Designing a nanobody against a Cohnella enhanced intracellular survival domain protein

The target is an enhanced intracellular survival protein domain-containing protein from Cohnella, possibly just one domain of it: MSRIVDVERFIEPYSFAASEREDVLAIRVEDERADWNDGWFRLTIPANGRSALVERTEMAAPGIPSAACDIQTWTAMLAGGRRPAAFASVGRLKAEEEALAIMERRIPRGPTYLADFF

The starting binder is a nanobody: QVQLQESGGGLVQAGGSLRLSCAASGYTSNIYLMAWYRQAPGKEREFVAAISSGGSTEYADSVKGRFTISRDNAKNTVYLQMNSLKPEDTAVYYCAALVEDGLKLRWYWGQGTQVTVSS

The two are predicted to dock like this:
Amino acid sequence: MSRIVDVERFIEPYSFAASEREDVLAIRVEDERADWNDGWFRLTIPANGRSALVERTEMAAPGIPSAACDIQTWTAMLAGGRRPAAFASVGRLKAEEEALAIMERRIPRGPTYLADFF
Amino acid sequence: QVQLQESGGGLVQAGGSLRLSCAASGYTSNIYLMAWYRQAPGKEREFVAAISSGGSTEYADSVKGRFTISRDNAKNTVYLQMNSLKPEDTAVYYCAALVEDGLKLRWYWGQGTQVTVSS
């Protein structure tokens, strides 16, 4: 069973791909089984991709790229090796263009190790 | 195409009240949230209040306790009740919405409604 149990704790050790700058995006995660995962989160990814921060928030905001998906899609992208663009093309991920670009750039294409949170 | 129409702005004396409305039309999918922003002369546009489709609300610190955002889902209309108005609340108030537009999300904005609070 591959399901992110705690969005905030999963992100802390996660290694995102490096980039020239910090990226910030807002993610609406729908989780009908875990209320603590169900809501809006602000994800801050440092340039080096390490020690990313996720914080529960009440809302998206103009100027911060936004996306929305369920917890299964979130898990599949971060841990399951499935690409954000593939989910966007079938409507499982709803995103502003820049949010999708950030996710495609920052989520690694290689194998993802999930041992710390199952 | 999504359109947002604000109404209810005007001139009011300090301490008074106004109720702004924002009606959304032309959408085909979910509106994830609707929000109010304002812009005073010479200042940057600032957040005022937001309400999600699920009813969660958020307020800027400067308006907490005085302003209330609410929605009528049957009409896809959002209201901003503004009480205990102060001259510093004078601004153009803009409605904004984050809307599912096809397979992606997009922000839409209204044209704004003027609120003027005289002392």

The site combines target strands carrying R28, W40 and S66 to A68 with two loop stretches, E58 to P62 and K94 to E96, and the helical residue E97. At the start, the nanobody's CDR1 and CDR2 loops meet around target M59, its framework rests against M59 and P62, and its CDR3 loop reaches W40 and the region around K94. Residues are numbered sequentially along each chain, without an antibody numbering scheme. All structures and binding effects here are computed predictions, not laboratory measurements.

1. The starting design is the current lead, and the first mutant applies Y32L to a CDR1 tyrosine that rests on target A68. Predicted binding is weaker. The model cannot place this mutant reliably, so a need for the aromatic ring is only an inference.

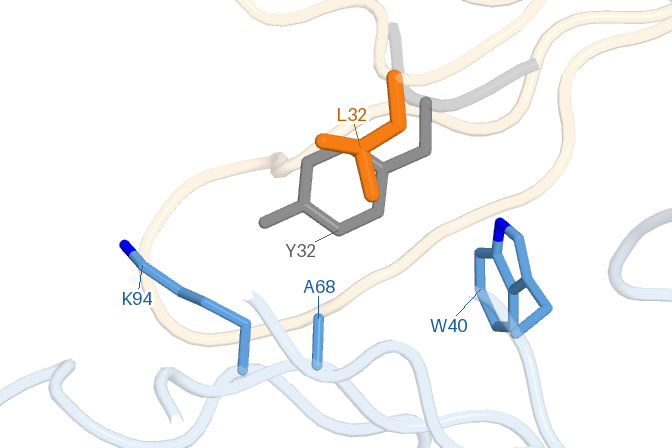
Y32L near target W40, A68 and K94, with the old side chain in gray, the new one in orange and target residues in blue. Each close-up shows one of several predicted models, with close polar atoms joined by dashes; the discussion ignores those that don't recur across predictions.

2. L33M+G54D+E100Y changes a leucine lying against target M59 and A60, a CDR2 glycine with no steady partner, and a CDR3 glutamate salt-bridged to target K94. The mutant is predicted to bind more tightly and becomes the current lead. M33 adds target W40, D54 grazes R28, and Y100 lies against K94, while binder Y32 and L105 pick up K94 and E96, respectively. Broader packing may outweigh the lost salt bridge, though no single edit can be credited.

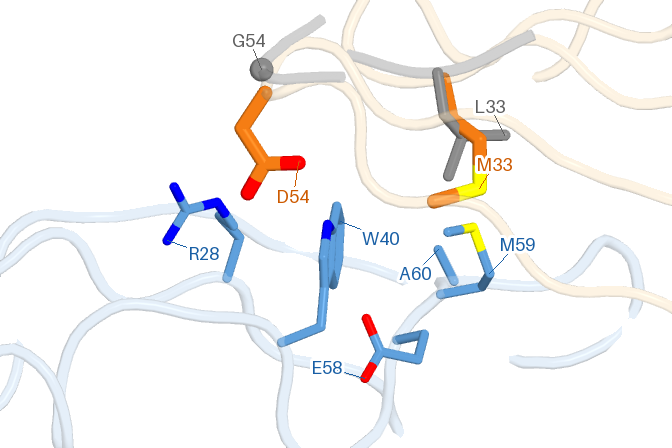
L33M and G54D with target R28, W40, M59 and A60.

3. L105I alters a CDR3 leucine that nestles among target S66, A67 and K94 to E96, sharing a backbone hydrogen bond with A95. Predicted binding is much weaker, and no reliable pose emerges. Isoleucine is just as hydrophobic but branches closer to the backbone, which may spoil the fit around that bond.

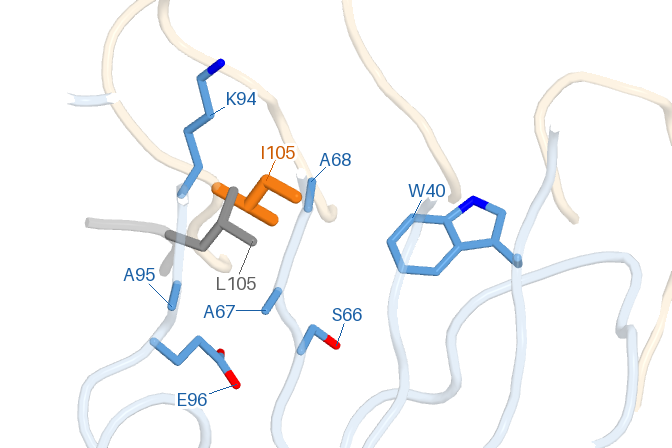
L105I among target S66, A67, K94, A95 and E96.

4. Y100L replaces the tyrosine lying against target K94. The edit is predicted to be harmful. L100 still meets K94, but binder Y32 loses its contact with that lysine, suggesting that a broad ring supports this patch better than leucine does.

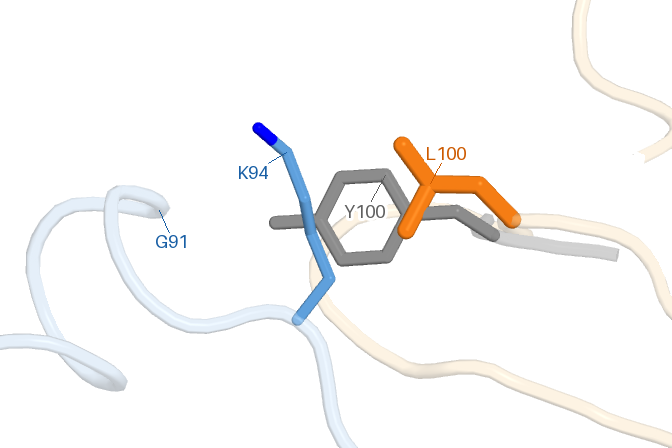
Y100L beside target G91 and K94.

5. S52L+L98K+L105Y edits a CDR2 serine that brushes target W40 and E58, a CDR3 leucine on W40, and the leucine bonded to target A95. This mutant is predicted to bind far more weakly. Its placement is uncertain, but a charge against W40 and a bulky ring at 105 are both plausible causes.

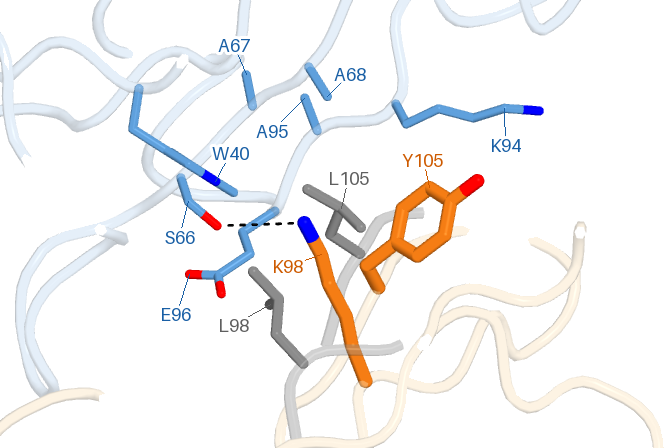
L105Y and L98K with target W40, A67, K94 and A95.

6. M33V+Y100L+W107F shrinks three binder side chains: the methionine on target W40, M59 and A60, the tyrosine on K94, and a CDR3 tryptophan covering A60 to P62. Together they are predicted to be very harmful, leaving no dependable pose. Y100L is already unfavorable alone, and this mutant cannot separate the effects of the other two.

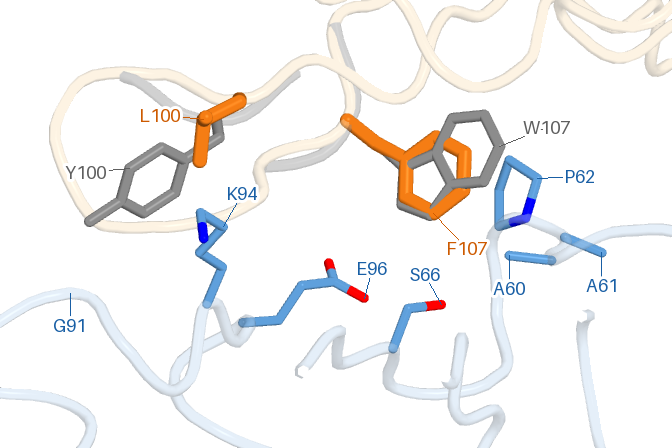
W107F and Y100L with target A60, A61, P62 and K94.

7. S56A+T57V+K104Q changes two CDR2 residues that skim target E58 and a CDR3 lysine salt-bridged to target E97. Predicted binding is stronger, and all three edits join the current lead. Q104 hydrogen-bonds to E97, A56 and V57 brush M59, and the binder's E58 stops pressing on the target's E58. The gain could come from the new hydrogen bond, less polar surface near M59, or reduced repulsion.

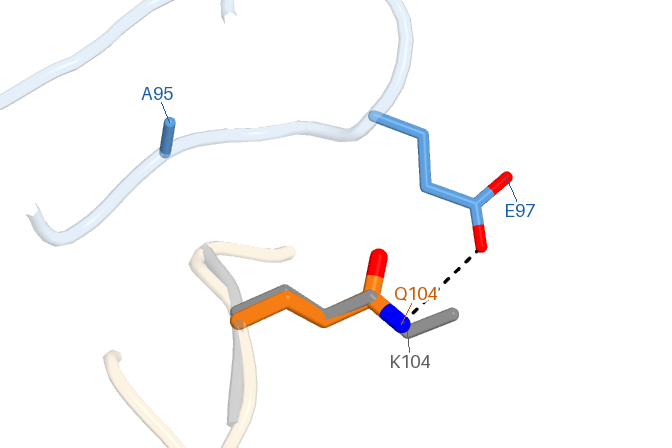
K104Q beside target A95 and E97.

8. Y32H+L98F+Y100T replaces the tyrosine that now spans target R28, W40 and A68, the leucine on W40, and the tyrosine on K94. Predicted binding is far weaker. With no trustworthy pose the cause stays open, although losing two large rings while crowding W40 with another could disrupt the packing.

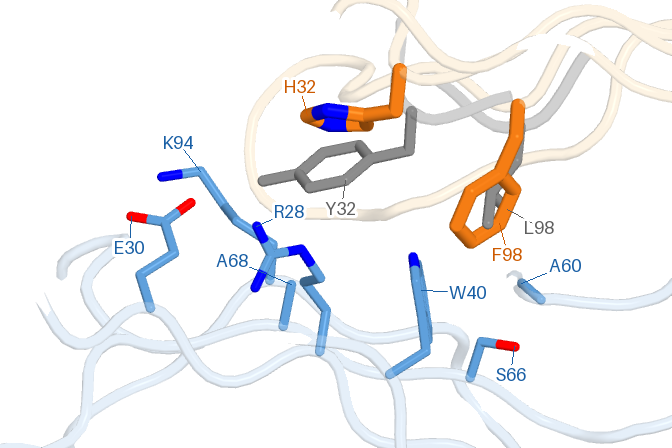
L98F and Y32H with target R28, W40, A68 and K94.

9. D54E lengthens the aspartate, which forms a salt bridge with target R28 in the current lead. The edit is predicted to be harmless but brings no clear gain, so D54 stays. Glutamate makes the same bridge, suggesting that the flexible arginine accommodates either length of acid.

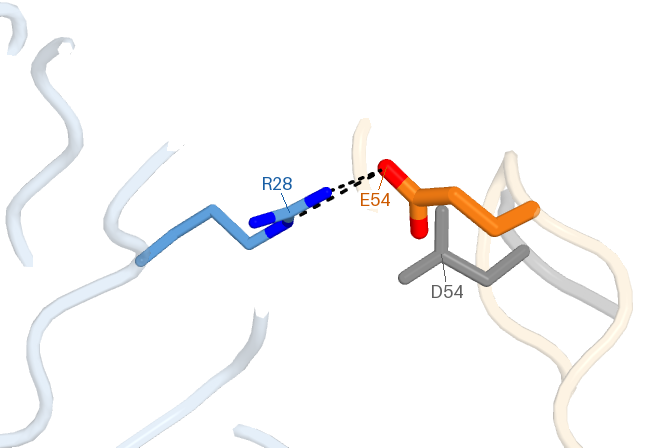
D54E beside target R28.

10. S52N+Q104N+L105R changes the serine grazing target E58 and M59, the glutamine bonded to E97, and the leucine against A95. The mutant is predicted to bind much more weakly and cannot be placed with confidence. Arginine may be too long and polar for the leucine's niche, and the shorter N104 might fall short of E97.

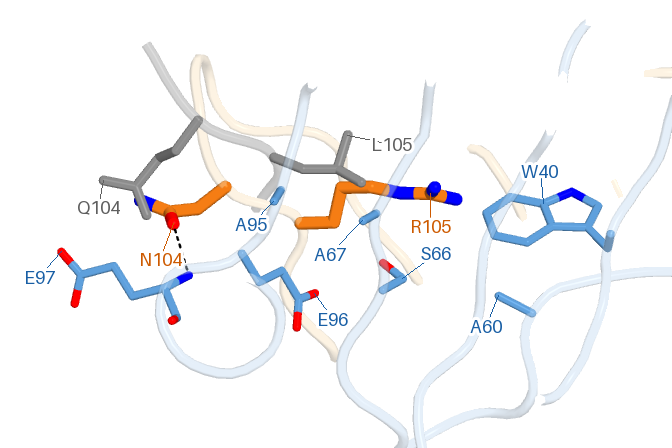
L105R and Q104N with target S66, A67, A95 and E97.

11. V57I enlarges a valine that only skims target M59. Predicted binding is about the same, and the current lead keeps valine. Isoleucine touches M59 just as lightly, as might be expected at the rim of an interface.

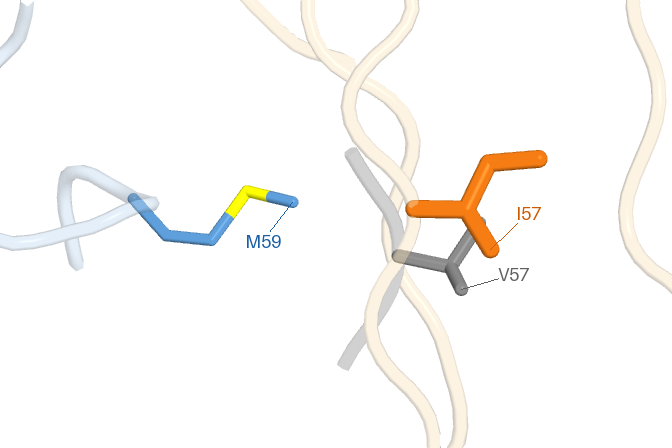
V57I beside target M59.

12. Y32M+D54Y+A56Q swaps the tyrosine on target R28, W40 and A68, the aspartate paired with R28, and the alanine near target E58 and M59. The combination is predicted to be very harmful. M32 keeps only a glancing contact with A68, Y54 leans on R28 without a salt bridge, and Q56 brushes target E58, which again meets binder E58. Lost packing and poorer charge pairing probably both contribute.

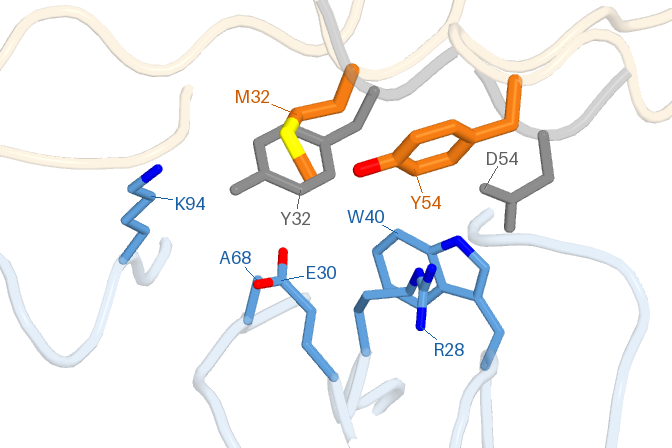
Y32M and D54Y with target R28, W40 and A68.

13. M33V, now alone, shortens the methionine resting on target M59 and A60. This mutant is predicted to bind more tightly and becomes the current lead. V33 retains only M59, so the contacts do not explain the gain. The result does shift suspicion in mutant 6 toward W107F and Y100L, although the surrounding sequence has since changed.

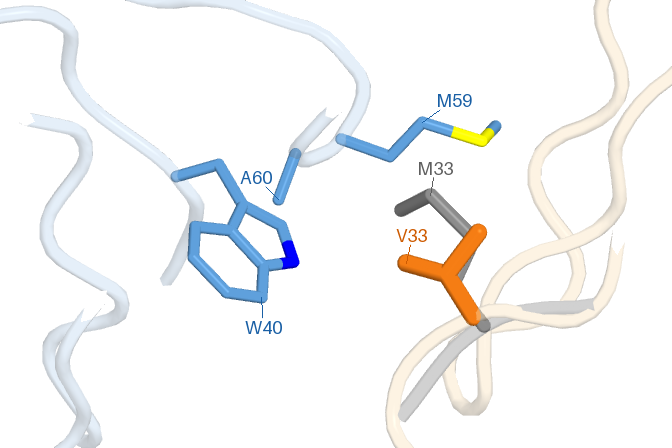
M33V with target W40, M59 and A60.

14. V33L+D54S+L105Y edits the valine on target M59, the acid paired with R28, and the leucine against A95. Predicted binding is much weaker, with no settled pose. L105Y also appears in mutant 5 and is a likely culprit, but removing the charge at 54 and restoring leucine at 33 may add to the cost.

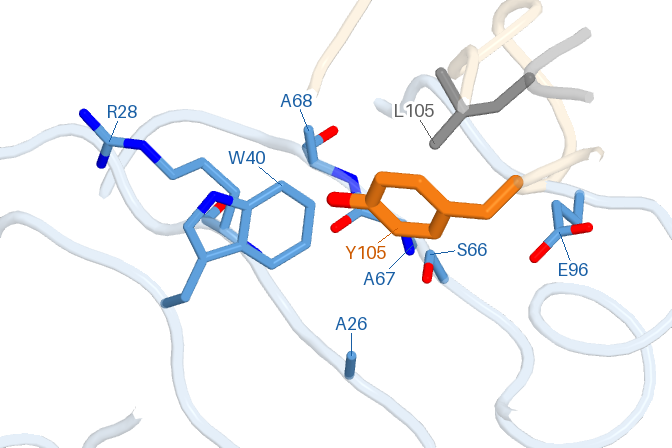
L105Y laid onto the earlier design's pose, near target W40, S66, A67 and E96.

15. S52D+E58L+Y100F changes the serine now packed against target M59, the binder glutamate on target E58 and M59, and the tyrosine on K94. The mutant is predicted to bind more weakly. D52 and F100 keep their partners, but L58 makes only light contact, and binder D54 comes close to target D38. Looser packing and repulsion between acids are both possible reasons.

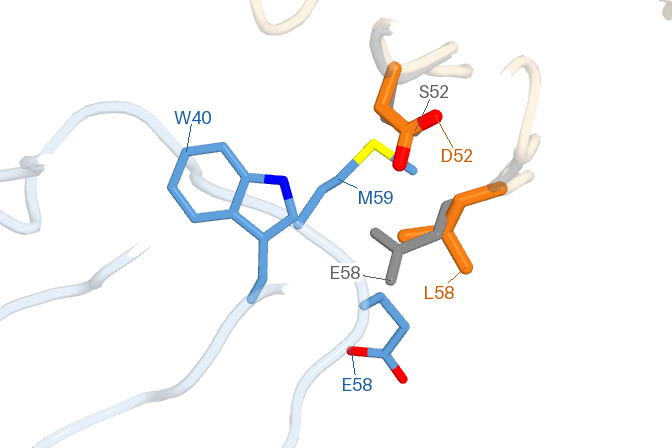
Binder edits S52D and E58L with target W40, E58 and M59.

16. S52L+R106S+W107T replaces the serine on target M59, a CDR3 arginine grazing E96, and the tryptophan over A60 to P62. These edits are predicted to be very harmful, and the model finds no convincing arrangement. Threonine probably cannot cover the loop as tryptophan does, and leucine may be a poor fit at 52.

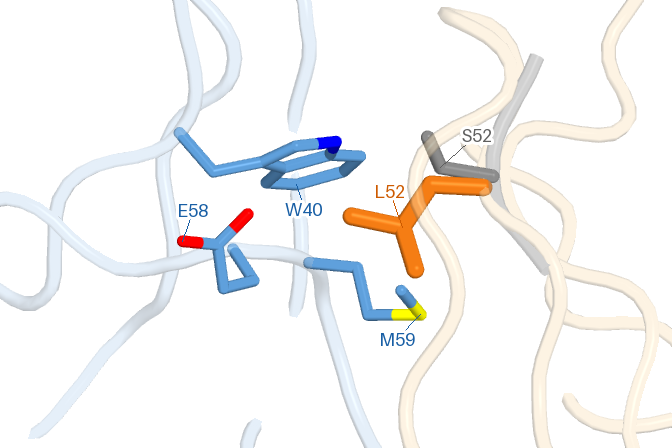
S52L laid onto the earlier design's pose, near target W40, E58 and M59.

17. S52K+E58W+L105H alters two CDR2 residues that lie against target M59, along with the leucine beside target A95. Predicted binding is far weaker. No reliable contacts can be read, but larger side chains may crowd M59, and polar histidine may substitute poorly for leucine.

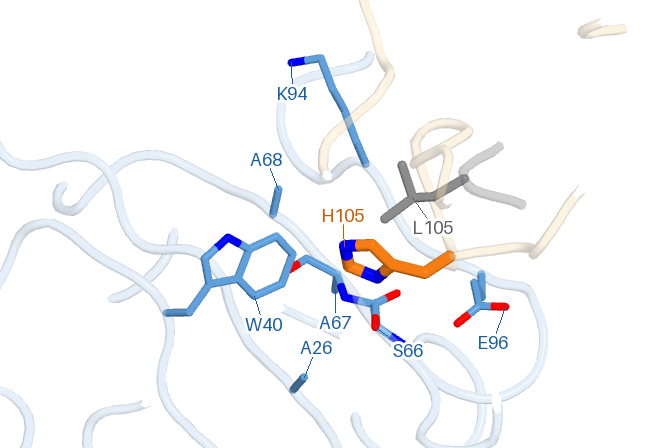
L105H laid onto the earlier design's pose, near target S66, A67, K94 and E96.

18. A56S+V57T+R106Y restores two starting residues at the edge of target M59 and replaces the arginine near target E96. The mutant is predicted to bind more weakly. All three positions still make only glancing contacts, and binder V33 and S52 even gain contacts with target W40, so the interface offers no clear explanation.

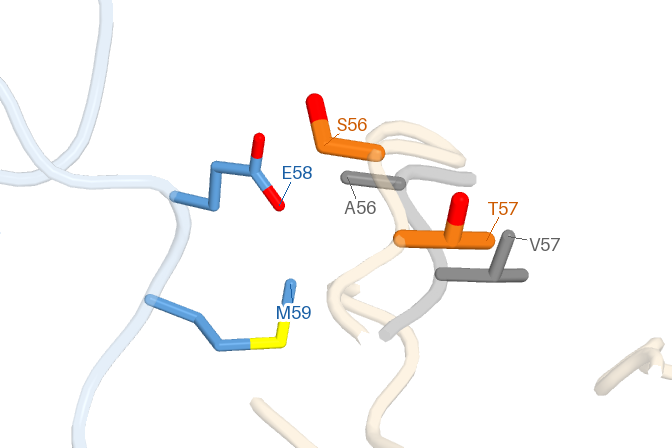
A56S and V57T beside target E58 and M59.

19. S52N changes the serine against target M59. Predicted binding is essentially unchanged, so serine stays. N52 keeps that contact and adds a hydrogen bond to the backbone of target E58, with no evident benefit. This tolerance points to Q104N or L105R as the likelier problem in mutant 10.

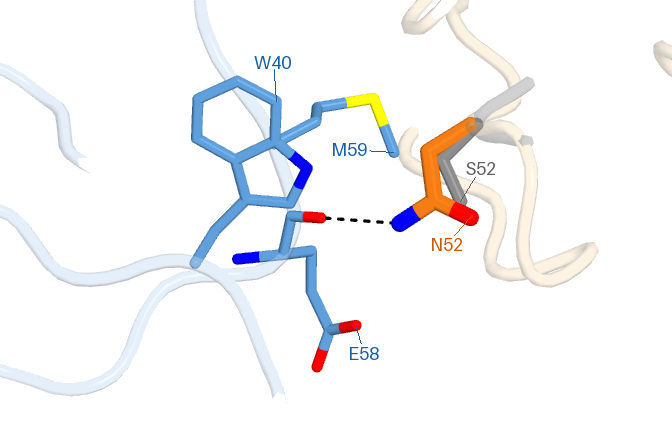
S52N with target W40, E58 and M59.

The best design overall is mutant 13, which carries L33V+G54D+S56A+T57V+E100Y+K104Q and is predicted to bind far more tightly than the start, with a confidently modelled interface: QVQLQESGGGLVQAGGSLRLSCAASGYTSNIYVMAWYRQAPGKEREFVAAISSDGAVEYADSVKGRFTISRDNAKNTVYLQMNSLKPEDTAVYYCAALVYDGLQLRWYWGQGTQVTVSS

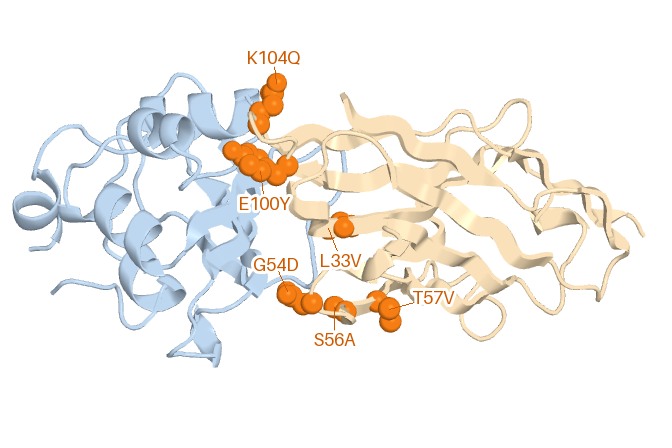
The final complex, with the target in pale blue, the binder in pale orange and side chains that differ from the start as orange spheres.

The predictions favor a binder built around well-fitted hydrophobic and aromatic side chains. Binder L105 sits between target S66 and A67 and the K94 loop, bonded to the backbone of A95, and even isoleucine is a poor substitute. Tyrosine is preferred to leucine at both 32, over target R28, W40 and A68, and 100, against K94. Binder L98 on target W40 and W107 on A60 to P62 also look worth keeping, though they are only edited in combinations. Framework Y37 and W109 complete the cover on P62.

Around that core, the predictions favor valine over methionine at 33 and accept either acid at 54, facing target R28. Serine or asparagine suits 52, and valine or isoleucine suits 57. Small nonpolar residues at 56 and 57 and a glutamine at 104, beside target E97, are favored as a group. The changes to avoid are reshaping L105 and removing the rings at 32 or 100, followed, on less direct evidence, by shrinking W107 or putting bulky or charged side chains at 52.